# Reading a minibinder interface, substitution by substitution

The target is a DUF7718 domain-containing protein from the Parcubacteria group, possibly a single domain of it: MKKKLQKIKTKEKKYTIPLNIDERIEVCFNIKKGVVTHYSVALLLKLNGRWQDVKRCDNSHVGVAPHCHLYSYTEQGRKEAKIYLQGKPADLLTALILDFKQHHGSIISNYKLSYEKSRR

The starting minibinder has 82 residues: QPVVLKVSKKGKDRVYVDAEKLQKAFPGISLAELLSKVESAFFNAAASGDKNNIARVQKAVDELNKYAKEKGLSPVKVEEIN

Predicted complex (target, then binder):
């Protein structure tokens, strides 16, 4: 029964932080030997009946430096800008969760404005 | 050593931030707030139609450097990279 569980080296944590009916934060991170190795933090907005990423930060891509995608709309459709972040994974994870909690209103307002502007 | 924000050449909307160095340079501001200031200035400039990535980041740098001057801290610099 327990013989198949002999090498569990990585623990995964996943959870959602609801902000309001249309806004939430999704957090995922891995811990290996007490150290955060990989993370993904996303700020989501429900717009026109669909949940969309407004901002997503991760370091989970092999060979890609840690970064955030900041999404917006243009006349040509949905676009992204990238913010590359260098630092310790645990410190970045903590700061990003706090950033999303504290600043989700302004981040989402900018996203909504870009969407309204793109419809003209 | 001064903290440098690196920006890509025109045609890419990319900013590079050394978060550990930035936080050490500004110990009176949380990392979350520092990241928010850089993001806000960069993307507000994008909405204004500025197409020079240095100009986009420079607005955030100017605010940080005003604070740095008031507190006797080292200023932040901006560099363009490929």
């Amino acid at each position: 029964m327990k013989k198949k569980l002999q090498k569990i080296k990585t623990k995964e944590k996943k959870y959602t932080i609801p902000l309001n009916i249309d806004e939430r934060i999704e957090v995922c991170f891995n811990i290996k030997k007490g150290v955060v190795t990989h993370y993904s933090v996303a700020l989501l907005l429900k717009l026109n009946g669909r949940w969309q990423d407004v901002k997503r930060c991760d370091n989970s891509h092999v060979g890609v430096a840690p970064h955030c995608h900041l999404y917006s709309y243009t006349e040509q459709g949905r676009k992204e800008a990238k913010i590359y972040l260098q630092g310790k994974p645990a410190d970045l994870l903590t700061a990003l969760i706090l950033d999303f909690k504290q600043h989700h209103g302004s981040i989402i307002s900018n996203y909504k404005l870009s969407y309204e502007k793109s419809r003209r | 050593q001064p903290v440098v924000l690196k920006v890509s050449k025109k045609g890419k909307d990319r900013v590079y931030v050394d978060a550990e160095k930035l936080q050490k340079a500004f110990p009176g501001i949380s990392l979350a707030e520092l990241l928010s200031k850089v993001e806000s200035a960069f993307f507000n400039a994008a909405a204004s139609g500025d197409k020079n990535n240095i100009a986009r980041v420079q607005k955030a740098v100017d605010e940080l450097n005003k604070y740095a001057k008031e507190k006797g801290l080292s200023p932040v610099k901006v560099e363009e990279i490929n």

The site combines a strand edge with a neighbouring helical surface. The binder's second strand forms backbone hydrogen bonds with target K82, Y84 and Q86. Its second helix lies across nonpolar target residues, including L70, I83, L85 and A95, and near the target's charged K55 and D99.

All structures and binding effects here are computed, not measured, and may be mistaken. Each design is compared with the template, the best design so far.

## F43L

Problem: Binder F43, in the second helix, rests against target L70. In which direction, if any, does F43L move predicted binding?

Solution: There is no clear change, and the template stays. Leucine keeps target L70 and reaches N110, while binder D13 gains a salt bridge to target K79. An aromatic ring appears unnecessary here.

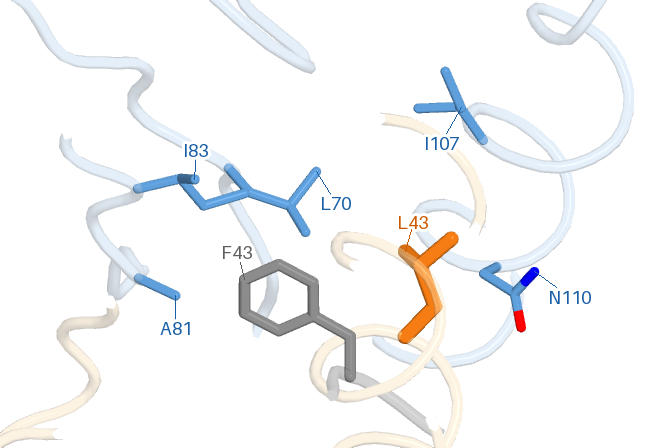
F43L near target L70, I83 and N110, with the old side chain gray, the new one orange and target residues blue. Only one of the repeated predictions is pictured each time, with dashes for its possible hydrogen bonds; the text counts only contacts that most of the models share.

## E20D

Problem: Binder E20, in the first helix, grazes target Q86 and K88. Might E20D make a weaker binder?

Solution: Not weaker, just equivalent in the prediction, so glutamate stays. The shorter aspartate sits near the like-charged target D91, while binder D13 pairs with target K79. These effects may be small or may cancel.

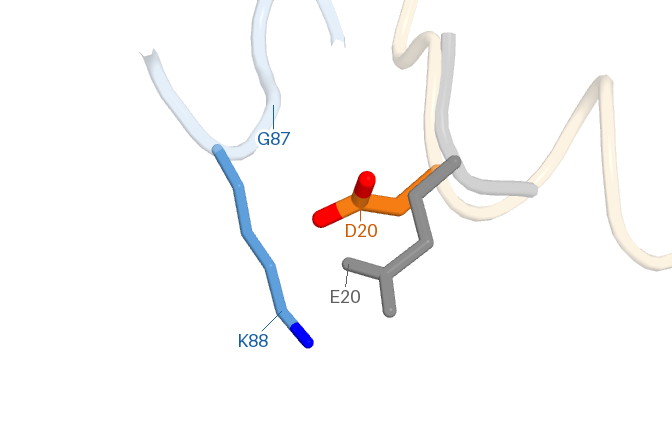
E20D beside target G87 and K88.

## V17L

Problem: Binder V17, in the second strand, touches target L85 and forms backbone hydrogen bonds with Y84 and Q86. Is V17L an upgrade or a downgrade?

Solution: A predicted downgrade, so valine stays. Leucine keeps those contacts and adds target I83, but binder E39 loses its own contact with I83. The longer side chain may crowd the neighbouring helix.

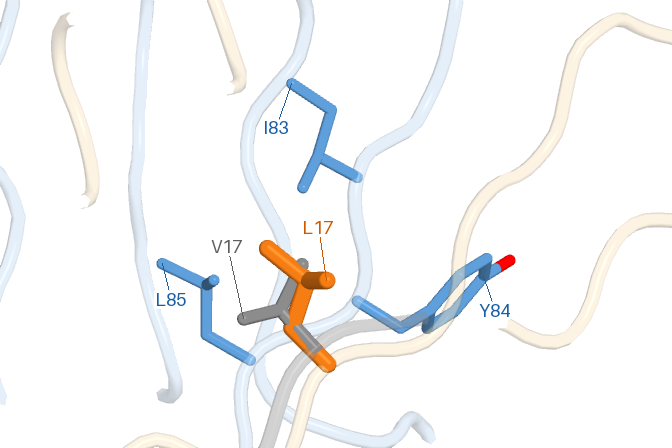
V17L with target I83, Y84 and L85.

## F43W

Problem: Binder F43 leans on target L70. True or false: F43W would cost some binding.

Solution: False; predicted binding is retained, and the template is unchanged. The larger ring spreads over target L70, Y71, S72, N110 and Y111. Touching more of this surface apparently brings no net benefit.

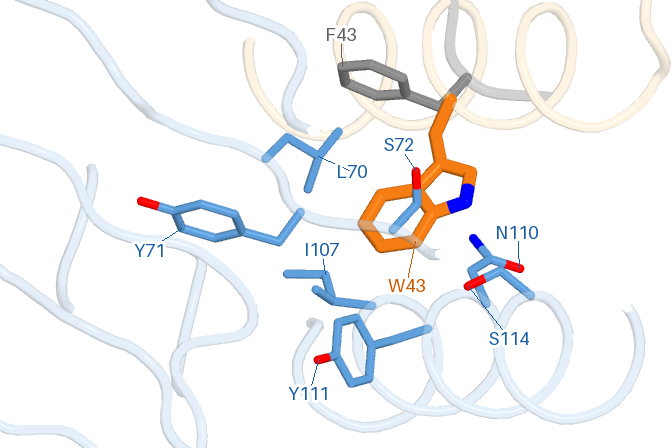
F43W among target L70, Y71, S72, N110 and Y111.

## E39M

Problem: Binder E39, in the second helix, touches target L70 and I83 and forms a salt bridge with K55, close to the negative D99. Which way, if any, does E39M shift binding?

Solution: Upward: predicted binding improves, and this design becomes the template. Methionine nestles against target K55, C68, I83, L96 and D99. Binder L31 now meets target D91, and binder S36 hydrogen-bonds to target D99. Binder D13 lets go of target A81 and K82, and binder R14 no longer sits near that lysine's like charge. A flexible, nonpolar chain probably fills this partly greasy pocket better while relieving repulsion from D99, outweighing the lost salt bridge.

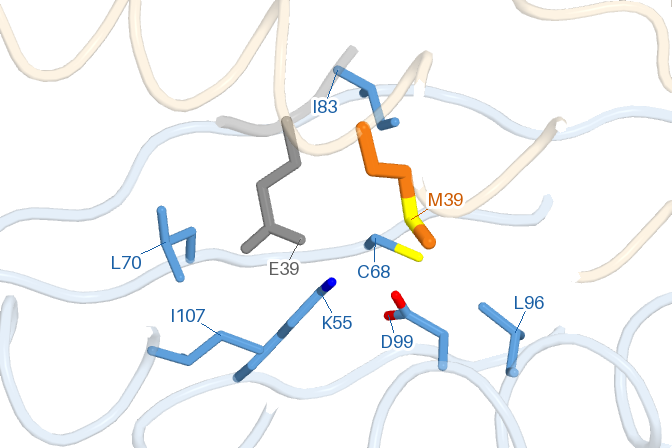
E39M among target K55, C68, I83, L96 and D99.

## A46L

Problem: Binder A46, in the second helix, only brushes target A81. Would you expect A46L to weaken binding?

Solution: Yes, the prediction is a weaker binder, and alanine stays. Leucine makes fuller contact with target A81. The contacts do not explain the loss, though space may be tight.

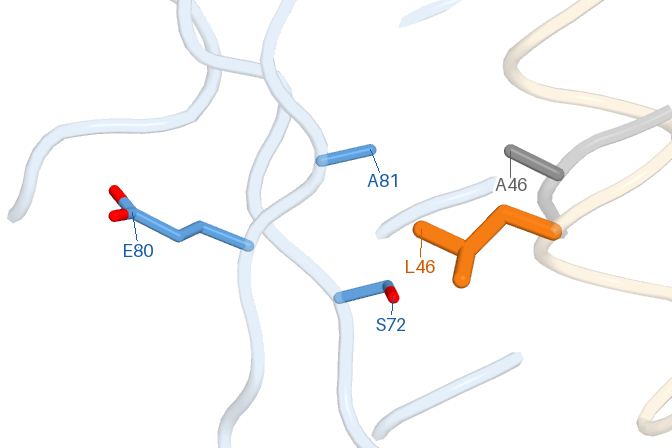
A46L near target S72, E80 and A81.

## M39K

Problem: Binder M39 lies against target K55, C68, I83, L96 and D99. For binding, is M39K an upgrade or a downgrade?

Solution: A computed downgrade, so methionine stays. Lysine forms a salt bridge with target D99 and touches L70 and I83, but gives up K55, C68 and L96. Binder L35 picks up target L96, while binder F43 loses target I83. The new ion pair probably cannot repay the cost of partly burying a charge.

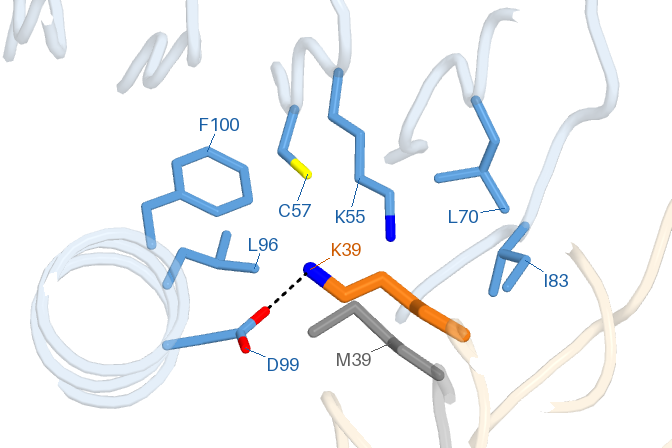
M39K with target K55, L70, I83, L96 and D99.

## V15Q

Problem: Binder V15, in the second strand, shares a backbone hydrogen bond with target Y84. True or false: V15Q would sacrifice binding.

Solution: True, and the predicted loss is large, so valine stays. Glutamine keeps the backbone bond and touches target I83, but binder M39 loses target K55 and L96. A long, polar side chain may disturb the packing next door.

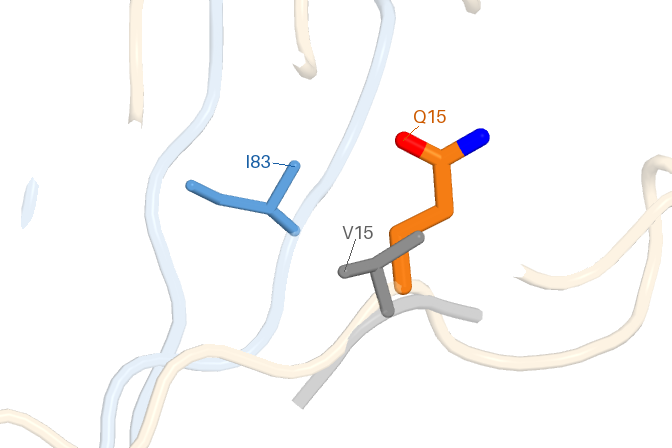
V15Q beside target I83.

## M39Q

Problem: Binder M39 occupies the pocket around target C68, I83 and L96. In which direction, if any, does M39Q take binding?

Solution: Downward: modelled binding deteriorates, and the template stands. Glutamine hydrogen-bonds to target K55 and keeps I83, but loses C68, L96 and D99. Binder D13 gains contacts with target K79, A81 and K82, without rescuing the design. Since glutamine resembles methionine in size, nonpolar character is probably what matters.

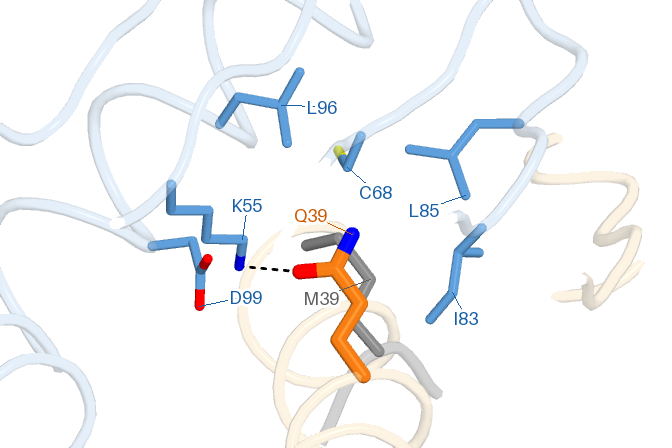
M39Q among target K55, C68, I83 and L96.

## E20T

Problem: Binder E20 makes only glancing contact with target Q86 and K88. Can you tell whether E20T gives a weaker binder?

Solution: It is predicted to be equivalent, and is not carried forward. Threonine just skims target Q86 and G87, suggesting that this peripheral position contributes little, charged or not.

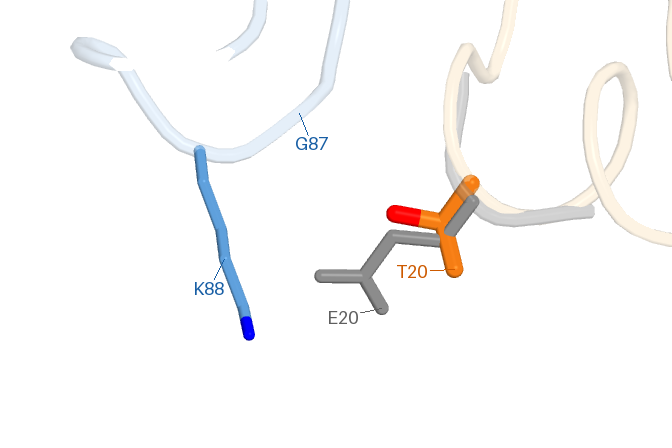
E20T near target G87 and K88.

## A19R

Problem: Binder A19, in the first helix, makes a backbone hydrogen bond with target Q86. Is A19R a step up or a step down?

Solution: A large step down in predicted binding, so alanine stays. Arginine lies against target D91 and forms a salt bridge with it, but the backbone bond disappears. Accommodating its bulk may pull apart the end of the strand pairing.

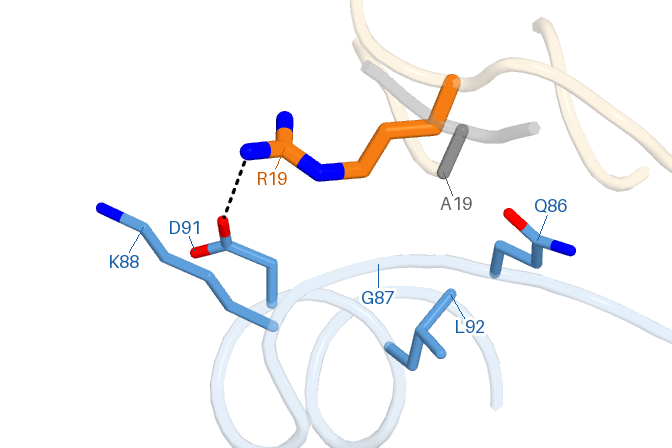
A19R with target Q86, D91 and L92.

## Y67I

Problem: Binder Y67, in the third helix, has no lasting contact with the target. True or false: Y67I would cost some binding.

Solution: False; it gains predicted binding, and E39M+Y67I becomes the template. Isoleucine makes no lasting contact either, although binder R14 gains a hydrogen bond to target Y84. The effect may come through the binder's own packing, but the contacts leave the cause uncertain.

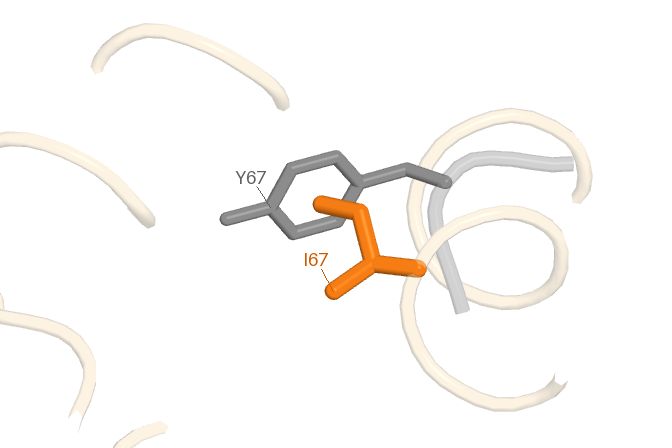
Y67I, with no target residue close enough to be drawn.

## F43E

Problem: Binder F43 now covers target C68, L70, A81, K82 and I83. Which way, if any, does binding move with F43E?

Solution: Neither way in the prediction, so phenylalanine stays. Glutamate keeps only target L70 from that patch but forms a salt bridge with K55, while binder V15 and V17 lose target I83. The ion pair may offset the lost packing.

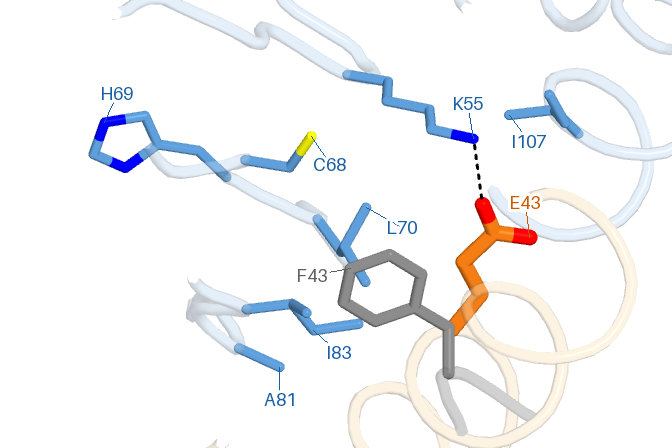
F43E among target K55, C68, L70, A81 and I83.

## V15T

Problem: Binder V15 now touches target I83, besides its backbone bond to Y84. Might V15T make the binder weaker?

Solution: Not weaker, just comparable as modelled, and valine stays. Threonine preserves these contacts. Unlike glutamine, it shares valine's compact, beta-branched shape, which suits strands, so shape probably matters more than polarity here.

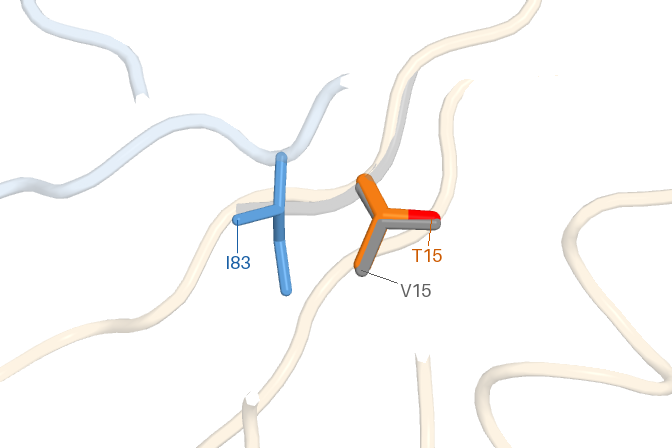
V15T next to target I83.

## R14K

Problem: Binder R14, in the second strand, lies along target Y84 and hydrogen-bonds to it. Is R14K an upgrade or a downgrade?

Solution: Neither; it is a predicted sideways move, and arginine stays. Lysine keeps the packing without the hydrogen bond, suggesting that this bond alone does not explain the gain from Y67I.

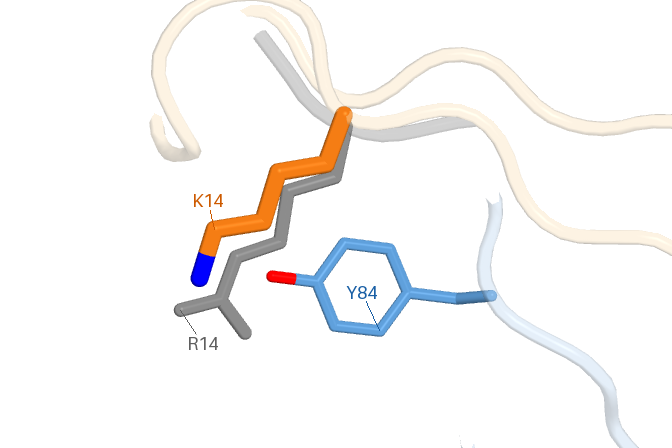
R14K beside target Y84.

## L35I

Problem: Binder L35, in the second helix, lightly touches target L85, L92 and A95. True or false: L35I would give up some binding.

Solution: False; computed binding holds, and leucine stays. Isoleucine grazes target L92, A95 and L96. Binder M39 and F43 gain target D99 and K55 respectively, while binder L31 loses target A95. These shifts appear to balance.

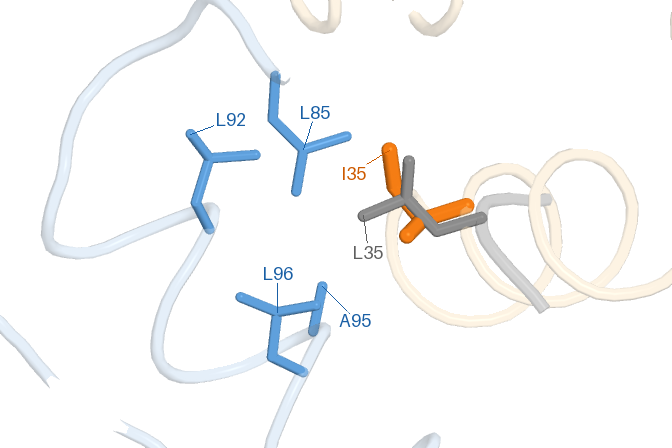
L35I near target L85, L92, A95 and L96.

## N44Q

Problem: Binder N44, in the second helix, scarcely reaches target N110. What is the direction of any change in binding with N44Q?

Solution: No clear change is predicted, and asparagine stays. Glutamine finds no persistent target contact, so this position probably contributes little.

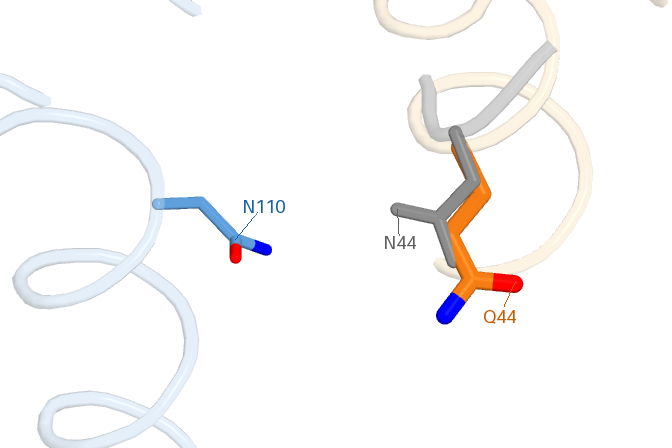
N44Q near target N110.

## What this target wants from a binder

The best design is E39M+Y67I, predicted to bind far better than the start, with a confidently modelled interface: QPVVLKVSKKGKDRVYVDAEKLQKAFPGISLAELLSKVMSAFFNAAASGDKNNIARVQKAVDELNKIAKEKGLSPVKVEEIN

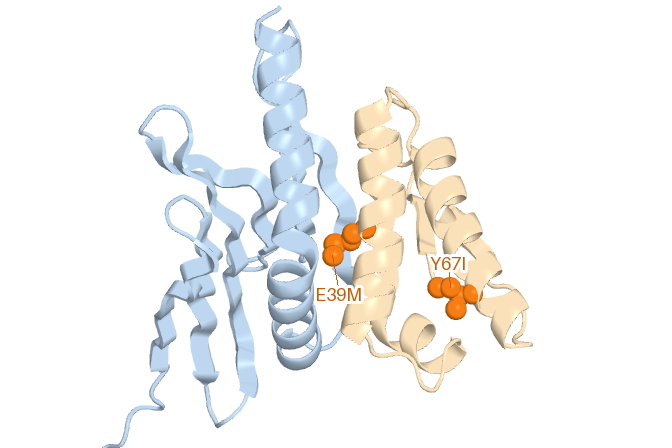
The final complex, with the target pale blue, the binder pale orange and the E39M+Y67I side chains as orange spheres.

The predictions favor backbone pairing from binder V15, V17 and A19 to target Y84 and Q86, supported by the side chains of binder K6, R14 and Y16. Compact residues suit this stretch: valine or threonine at 15, valine at 17 and alanine at 19. Position 14 accepts arginine or lysine.

On the binder's second helix, they favor flexible, nonpolar methionine at 39, against target C68, I83 and L96. Binder L31 and A32 cover target A95, binder S36 hydrogen-bonds to target D99, and binder F42 and F43 cover target I83, although position 43 tolerates very different side chains. Away from the interface, isoleucine is favored over tyrosine at binder position 67.

The predictions argue against glutamate, lysine or glutamine at binder position 39, leucine at 17 or 46, and especially glutamine at 15 or arginine at 19. Preserving the strand pairing and the pocket's nonpolar packing appears to matter more than adding a salt bridge.